The target is a cyclophilin TM1367-like domain-containing protein.

Its sequence, which may cover just one domain: MSTKIKIHTASTGYVEAEIIEEKNPETSKAIIDSLPFESSASTWGEEVYFSIPVDVNEEKSQQEVEIGDCGYWPSGNCFCIFFGRTPASSGDKPVAASPVNVFGRVLGDPKVFNKVKDGETIKVEKA

The starting nanobody, numbered sequentially along its chain: QVQLQESGGGLVQPGGSLTLSCAASGYTFSYAAMGWFRQAPGKENEGVAAINSDGSFITYADSVKGRFTISRDNAKDTVYLRMNSLKPEDTAIYYCASLYSNKARRYAKSYWGQGTQVTVSS

Every structure and outcome here is computed from a predicted interface rather than measured.

Does L99Q bring about stronger binding than that of the starting design? Yes, stronger binding is predicted. In CDR3, Leu99 lies against the target's Trp44, Tyr49 and Trp73, and glutamine keeps that company. The contacts alone do not explain the gain, though a polar tip may suit a site with the target's Glu47 nearby. This variant becomes the baseline.

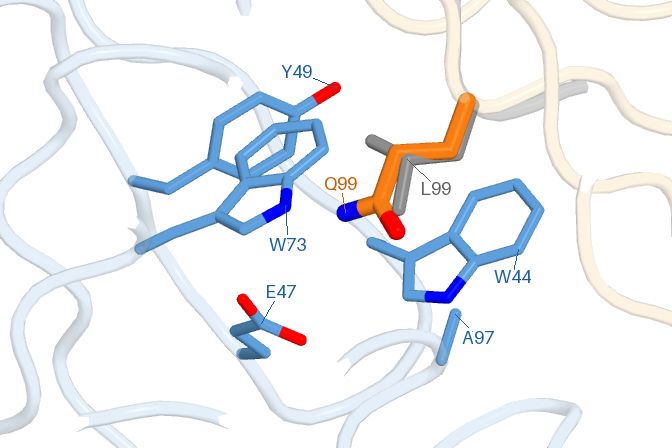
L99Q among the target's Trp44, Glu47, Tyr49 and Trp73, with the old side chain gray, the new one orange and target residues blue. Only one of the repeated predictions is pictured each time, with dashes for its possible hydrogen bonds; the discussion ignores those that don't recur across predictions.

Could S110D weaken the interaction with the target? Yes, it likely weakens it greatly. Ser110 in CDR3 hydrogen-bonds to the backbone of the target's Thr43 and to Tyr49, whereas the aspartate variant finds no reliable binding position. Aspartate brings a charge and cannot donate a hydrogen bond as serine does, which probably spoils this network. We keep serine.

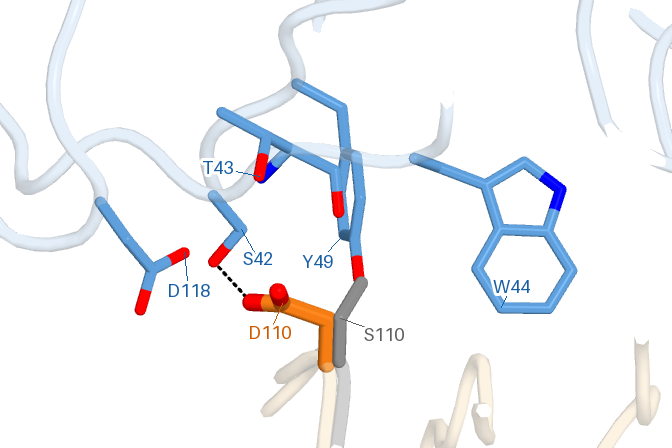
S110D near the target's Thr43, Trp44 and Tyr49.

Up, down or flat: how do S98T, Y100S and S101T together affect predicted binding? Down. All sit in CDR3. Thr98 only grazes the target's Trp44, as serine does, and Thr101 adds Gly76 to an existing contact with Trp73. Ser100 gives up tyrosine's light touch on Trp73. That loss may matter, but we cannot separate the mutations, and none is retained.

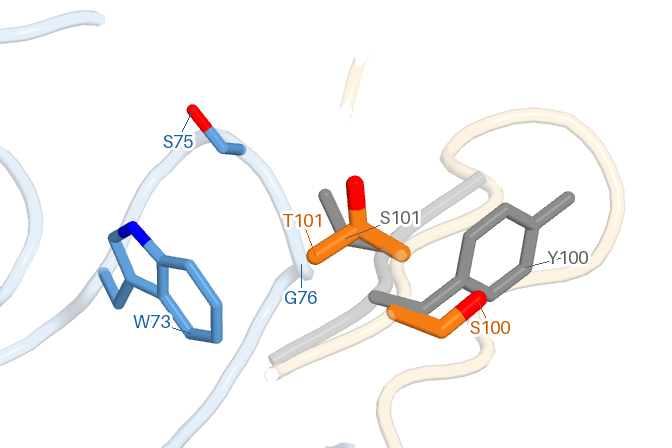
S101T and Y100S beside the target's Trp73, Ser75 and Gly76.

Does the combination of G35M, A50Y and S101W represent an improvement in binding? No, a large regression is predicted, with no dependable model of the complex. In the baseline, Gly35 of CDR1 skims the target's Trp44, Ala50 of CDR2 rests on Ala88, and Ser101 meets Trp73. Each small residue becomes a bulky one, so crowding is plausible, though we cannot say where. The baseline stands.

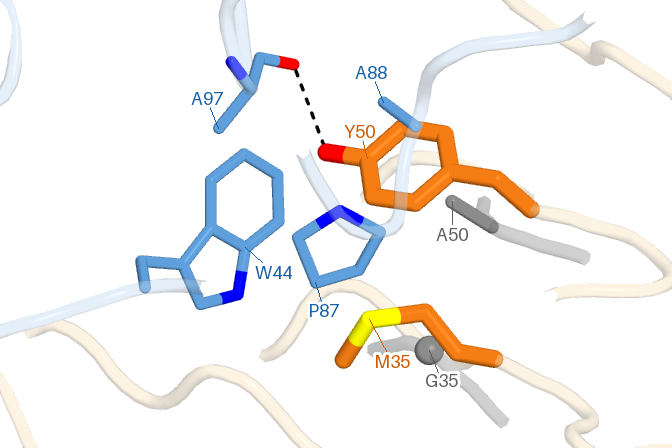
A50Y and G35M with the target's Trp44, Pro87, Ala88 and Ala97.

Does A108Y bind more strongly than the baseline? No, modelled binding weakens sharply. Ala108 in CDR3 sets its methyl group against the target's Tyr49, and with tyrosine there the nanobody has no convincing placement. The space seems too tight for a ring, so alanine stays.

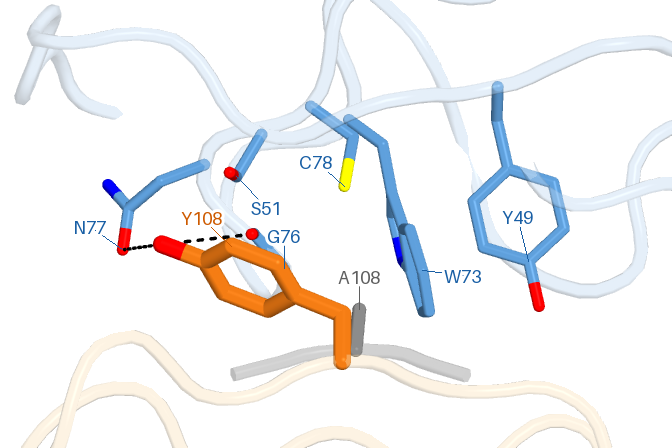
A108Y amid the target's Tyr49, Ser51, Trp73 and Cys78.

Could S98K weaken the interaction? Yes, and the expected loss is severe. Ser98 hardly meets the target's Trp44, yet lysine leaves the binding arrangement uncertain. So faint a contact explains little; perhaps a long, charged side chain disturbs the base of CDR3. We discard the mutation.

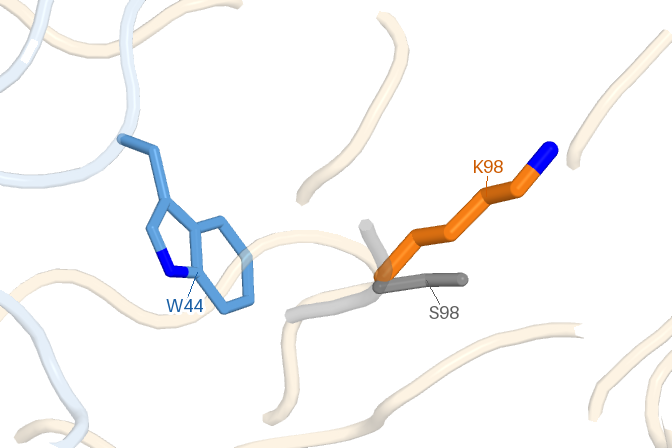
S98K near the target's Trp44, with the variant laid onto the earlier design's pose.

Which way does T59F move predicted binding: up, down or flat? Down. Thr59 in CDR2 nestles against the target's Ala88 and hydrogen-bonds to its backbone. Phenylalanine touches Pro87 instead and has no hydroxyl to offer. The binder's Ala50 also loses Ala88, and its framework Asp62 loses a backbone hydrogen bond with Ser90. The ring appears to unseat the binder from this target loop, and threonine remains.

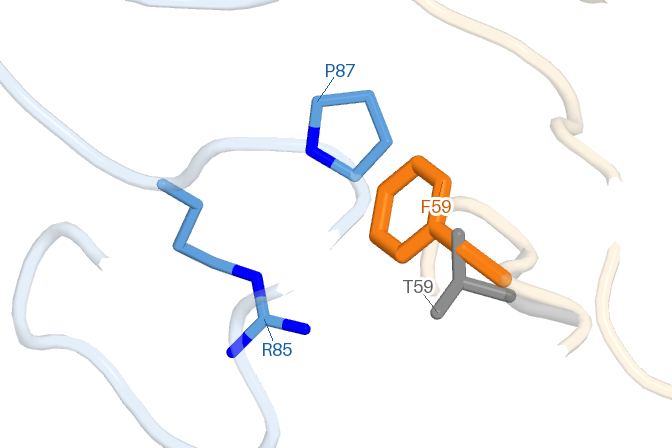
T59F by the target's Arg85 and Pro87, with the old binder laid onto the new pose.

Is S98D an improvement in binding? No, it is a major regression in the prediction. Serine's slight contact with the target's Trp44 again gives way to a complex that cannot be modelled reliably. Both charges fail here, while the earlier variant containing threonine still docks, which suggests that the position tolerates charge poorly. Ser98 stays.

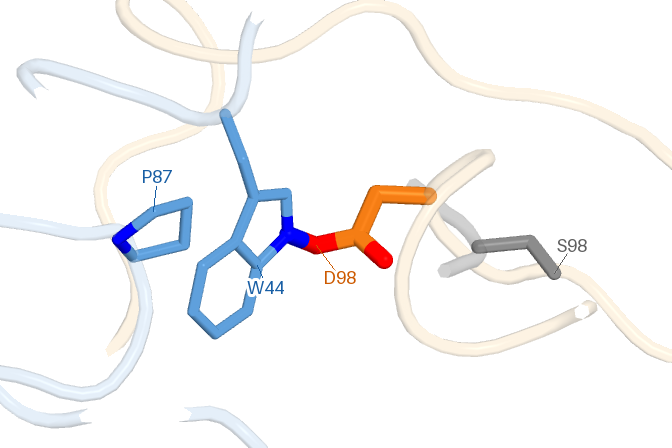
S98D with the target's Trp44 and Pro87.

Do A33V, S98V and Y100K together give stronger binding than the baseline? No, binding is predicted to weaken. Val33 in CDR1 presses on the target's Ala97, which alanine only brushes, but loses a faint contact with Trp44. Val98 still skims Trp44, and Lys100 lets go of Trp73. Elsewhere, the binder's Thr59 gains a hydrogen bond to the Pro87 backbone, and its Arg106 reaches Asp55 and Asn77. Added contacts evidently guarantee nothing. With no single culprit isolated, we drop the set.

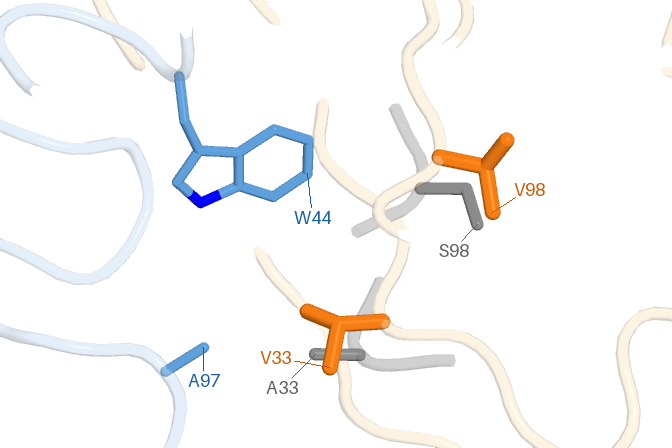
A33V and S98V beside the target's Trp44 and Ala97.

Might A108I weaken the interaction? Yes, it likely does so by a wide margin. Alanine's contact with the target's Tyr49 gives way to an unresolved binding position. Isoleucine is nonpolar like alanine but larger and branched, so, as with tyrosine, size is the probable trouble. We leave Ala108 alone.

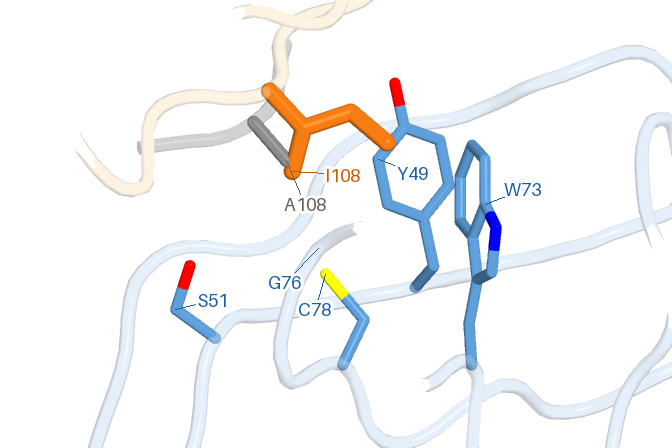
A108I among the target's Tyr49, Ser51, Trp73 and Cys78.

Up, down or flat for Y100D? Down, by the prediction. Tyr100 just reaches the target's Trp73, and aspartate makes no lasting contact. This time the position is tested alone, and the result agrees with the variants containing serine or lysine there. The ring may help through that light touch or by supporting CDR3, and we keep it.

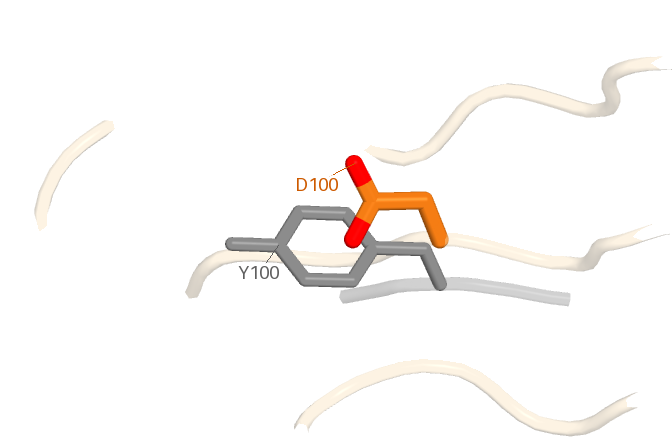
Y100D, with no target residue close enough to be drawn.

Do A97I, Q99K and S110T together represent an improvement in binding? Yes, a predicted improvement. Ile97 in CDR3 keeps alanine's contact with the target's Trp44 and adds Pro87. Thr110 preserves serine's hydrogen bonds to Thr43 and Tyr49. Lys99 still lies along Trp44, Tyr49 and Trp73, and now forms a salt bridge with Glu47. Lysine fits this site chemically, with a hydrocarbon stem for the rings and a positive tip for the acid, but this round cannot assign credit. All enter the baseline.

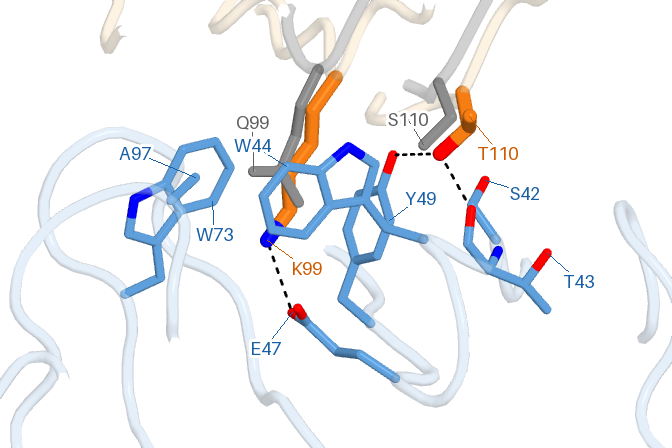
Q99K and S110T with the target's Thr43, Trp44, Glu47, Tyr49 and Trp73.

Does the reversal I97A bring about stronger binding than the baseline? Yes, the computed binding is stronger. Alanine gives up the target's Pro87 and only brushes Trp44, and the binder's Lys103 loses Asn77. However, the binder's Phe37 and Thr110 now settle against Trp44, and its framework Trp112 hydrogen-bonds to Asp118. Isoleucine may have been holding these neighbors away. The previous gain therefore seems to belong to Lys99, Thr110 or both, and we carry them forward with Ala97.

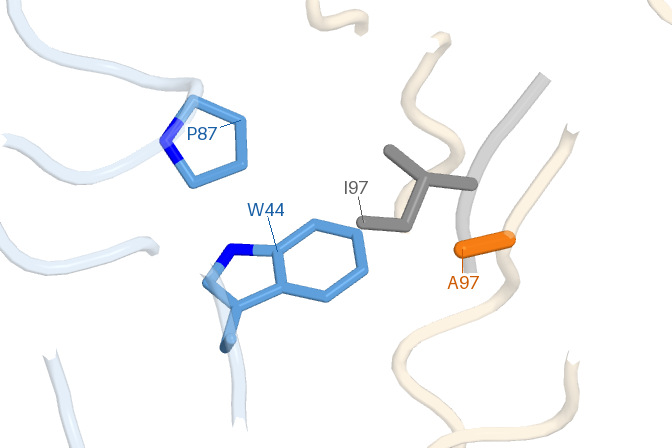
I97A next to the target's Trp44 and Pro87.

Could A97S weaken the interaction? Yes, it likely weakens it. Serine turns alanine's faint contact into a hydrogen bond with the target's Trp44. The binder's Lys103 gains Ser75 and Asn77, and its Ala108 gains a backbone hydrogen bond to Ser42. Against that, the binder's Arg106 leaves Asn77, and its Trp112 loses the bond to Asp118. The contacts give no clear verdict, but burying a hydroxyl may cost more than its bond repays. Alanine is retained.

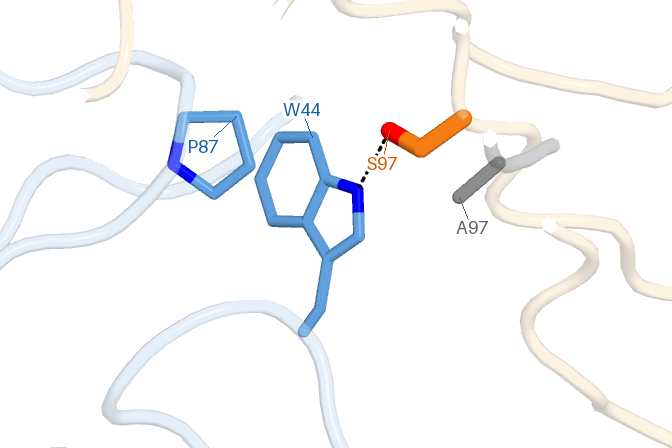
A97S next to the target's Trp44 and Pro87.

How does Y107I affect predicted binding: up, down or flat? Flat. Tyr107 in CDR3 lightly touches the target's Ser51 and Gly76, and isoleucine has no persistent partner. The binder's Ala108 picks up Gly76 while its Arg106 loses Asn77. The ring seems to contribute little, and the baseline is unchanged.

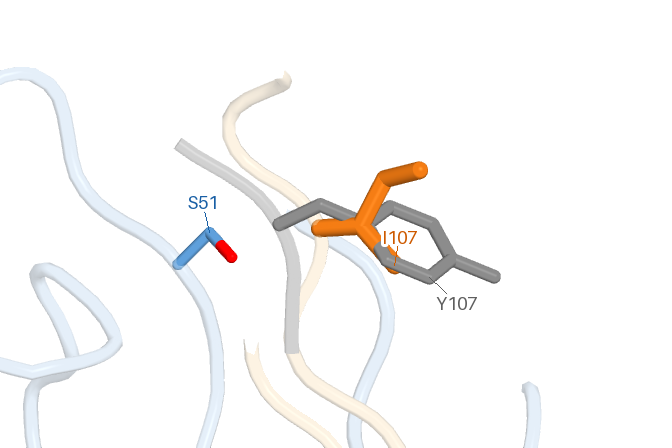
Y107I near the target's Ser51.

Does combining A50E, A97I and K109T improve binding? No, the prediction is a steep regression. Glu50 trades alanine's contact with the target's Pro87 for contacts with Trp44 and Ala97, hydrogen-bonding to Trp44 and the Ala88 backbone. Ile97 again meets Trp44 and Pro87. In CDR3, Thr109 makes a backbone hydrogen bond to Tyr49, which lysine only grazes, and the binder's Asp62 gains Ser90. Yet the binder's Phe37 loses Trp44, its Arg106 loses Asn77, and its Trp112 loses Asp118. Isoleucine is already known to be unfavorable in these models, and burying glutamate may add to the cost. We keep none of them.

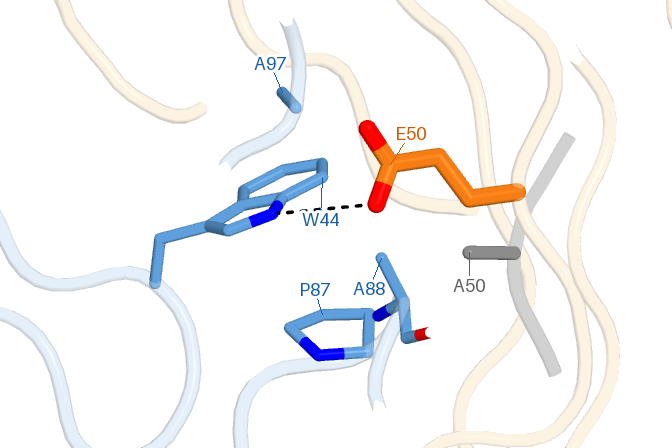
A50E among the target's Trp44, Pro87, Ala88 and Ala97.

Do F57L, K99F and A108S yield stronger binding than the baseline? No, predicted binding is far weaker, and no trustworthy complex emerges. In the baseline, Phe57 of CDR2 skims the target's Gln63 and Ala88, Lys99 pairs with Glu47, and Ala108 is loosely ringed by residues including Tyr49, Trp73 and Cys78. Phenylalanine cannot form lysine's salt bridge and may crowd the aromatic site, but the other mutations could also be responsible. The baseline holds.

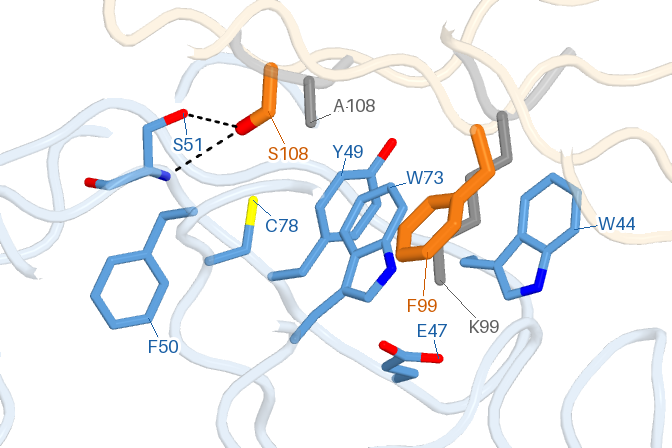
K99F and A108S with the target's Trp44, Glu47, Tyr49, Trp73 and Cys78.

Could T59G, S101A, R106P and Y107I together weaken the interaction? Unlikely; they should strengthen it greatly. Gly59 gives up threonine's hydrogen bond and close fit along the target's Ala88 to Ser90, merely brushing Pro87 and Ala88. Ala101 keeps Trp73 but loses Ser75. In CDR3, Pro106 leaves arginine's partner Asn77 and, like Ile107, just touches Ser51. Elsewhere, the binder's Asp62 gains Ser90, its Ala108 backbone hydrogen-bonds to Ser42, and its Lys103 gains Asn77 while losing a hydrogen bond to the Pro74 backbone.

The mutated residues mostly shed contacts, so the benefit may be indirect: proline could stiffen CDR3, and glycine could let the binder sit closer. Only Y107I has been tested alone, with a neutral result, so credit goes to the set, which we adopt.

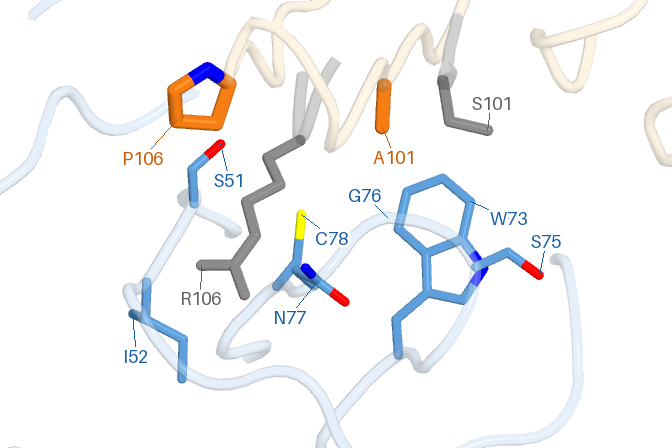
R106P and S101A near the target's Ser51, Trp73, Ser75 and Asn77.

This is the best design overall, predicted to bind far better than the start through a confidently modelled interface. It carries T59G, L99K, S101A, R106P, Y107I and S110T.

Its sequence is: QVQLQESGGGLVQPGGSLTLSCAASGYTFSYAAMGWFRQAPGKENEGVAAINSDGSFIGYADSVKGRFTISRDNAKDTVYLRMNSLKPEDTAIYYCASKYANKARPIAKTYWGQGTQVTVSS

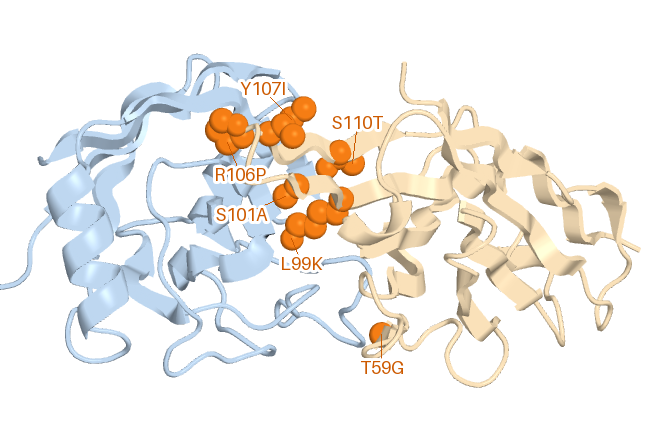
The whole final complex, with the target pale blue, the binder pale orange and side chains that differ from the start as orange spheres.

So what does this target want from a binder? The predictions favor a CDR3 fitted against the target's Trp44, Tyr49 and Trp73. At binder position 99 they favor a long side chain with a polar tip, with lysine able to reach Glu47. Position 110 suits a small hydroxyl-bearing residue that bonds to Thr43 and Tyr49, while the backbone of binder residues 108 to 110 bonds to Ser42, Tyr49 and Ser51.

Around this core, the models favor alanine at binder positions 97 and 108, serine at 98 and tyrosine at 100, with Gly59, Ala101, Pro106 and Ile107 supported as a group. Further out, the binder's Phe37, Ala50 and Asp62 hold the target loop from Pro87 to Ser90, its Phe57 meets Gln63 and Val95, its Lys103 pairs with Asp55, and its Trp112 bonds to Asp118.

The predictions disfavor bulk at binder positions 59, 97 and 108, serine at 97, either charge at 98 and aspartate at 110. An extra contact appears to help only when it leaves the surrounding fit intact.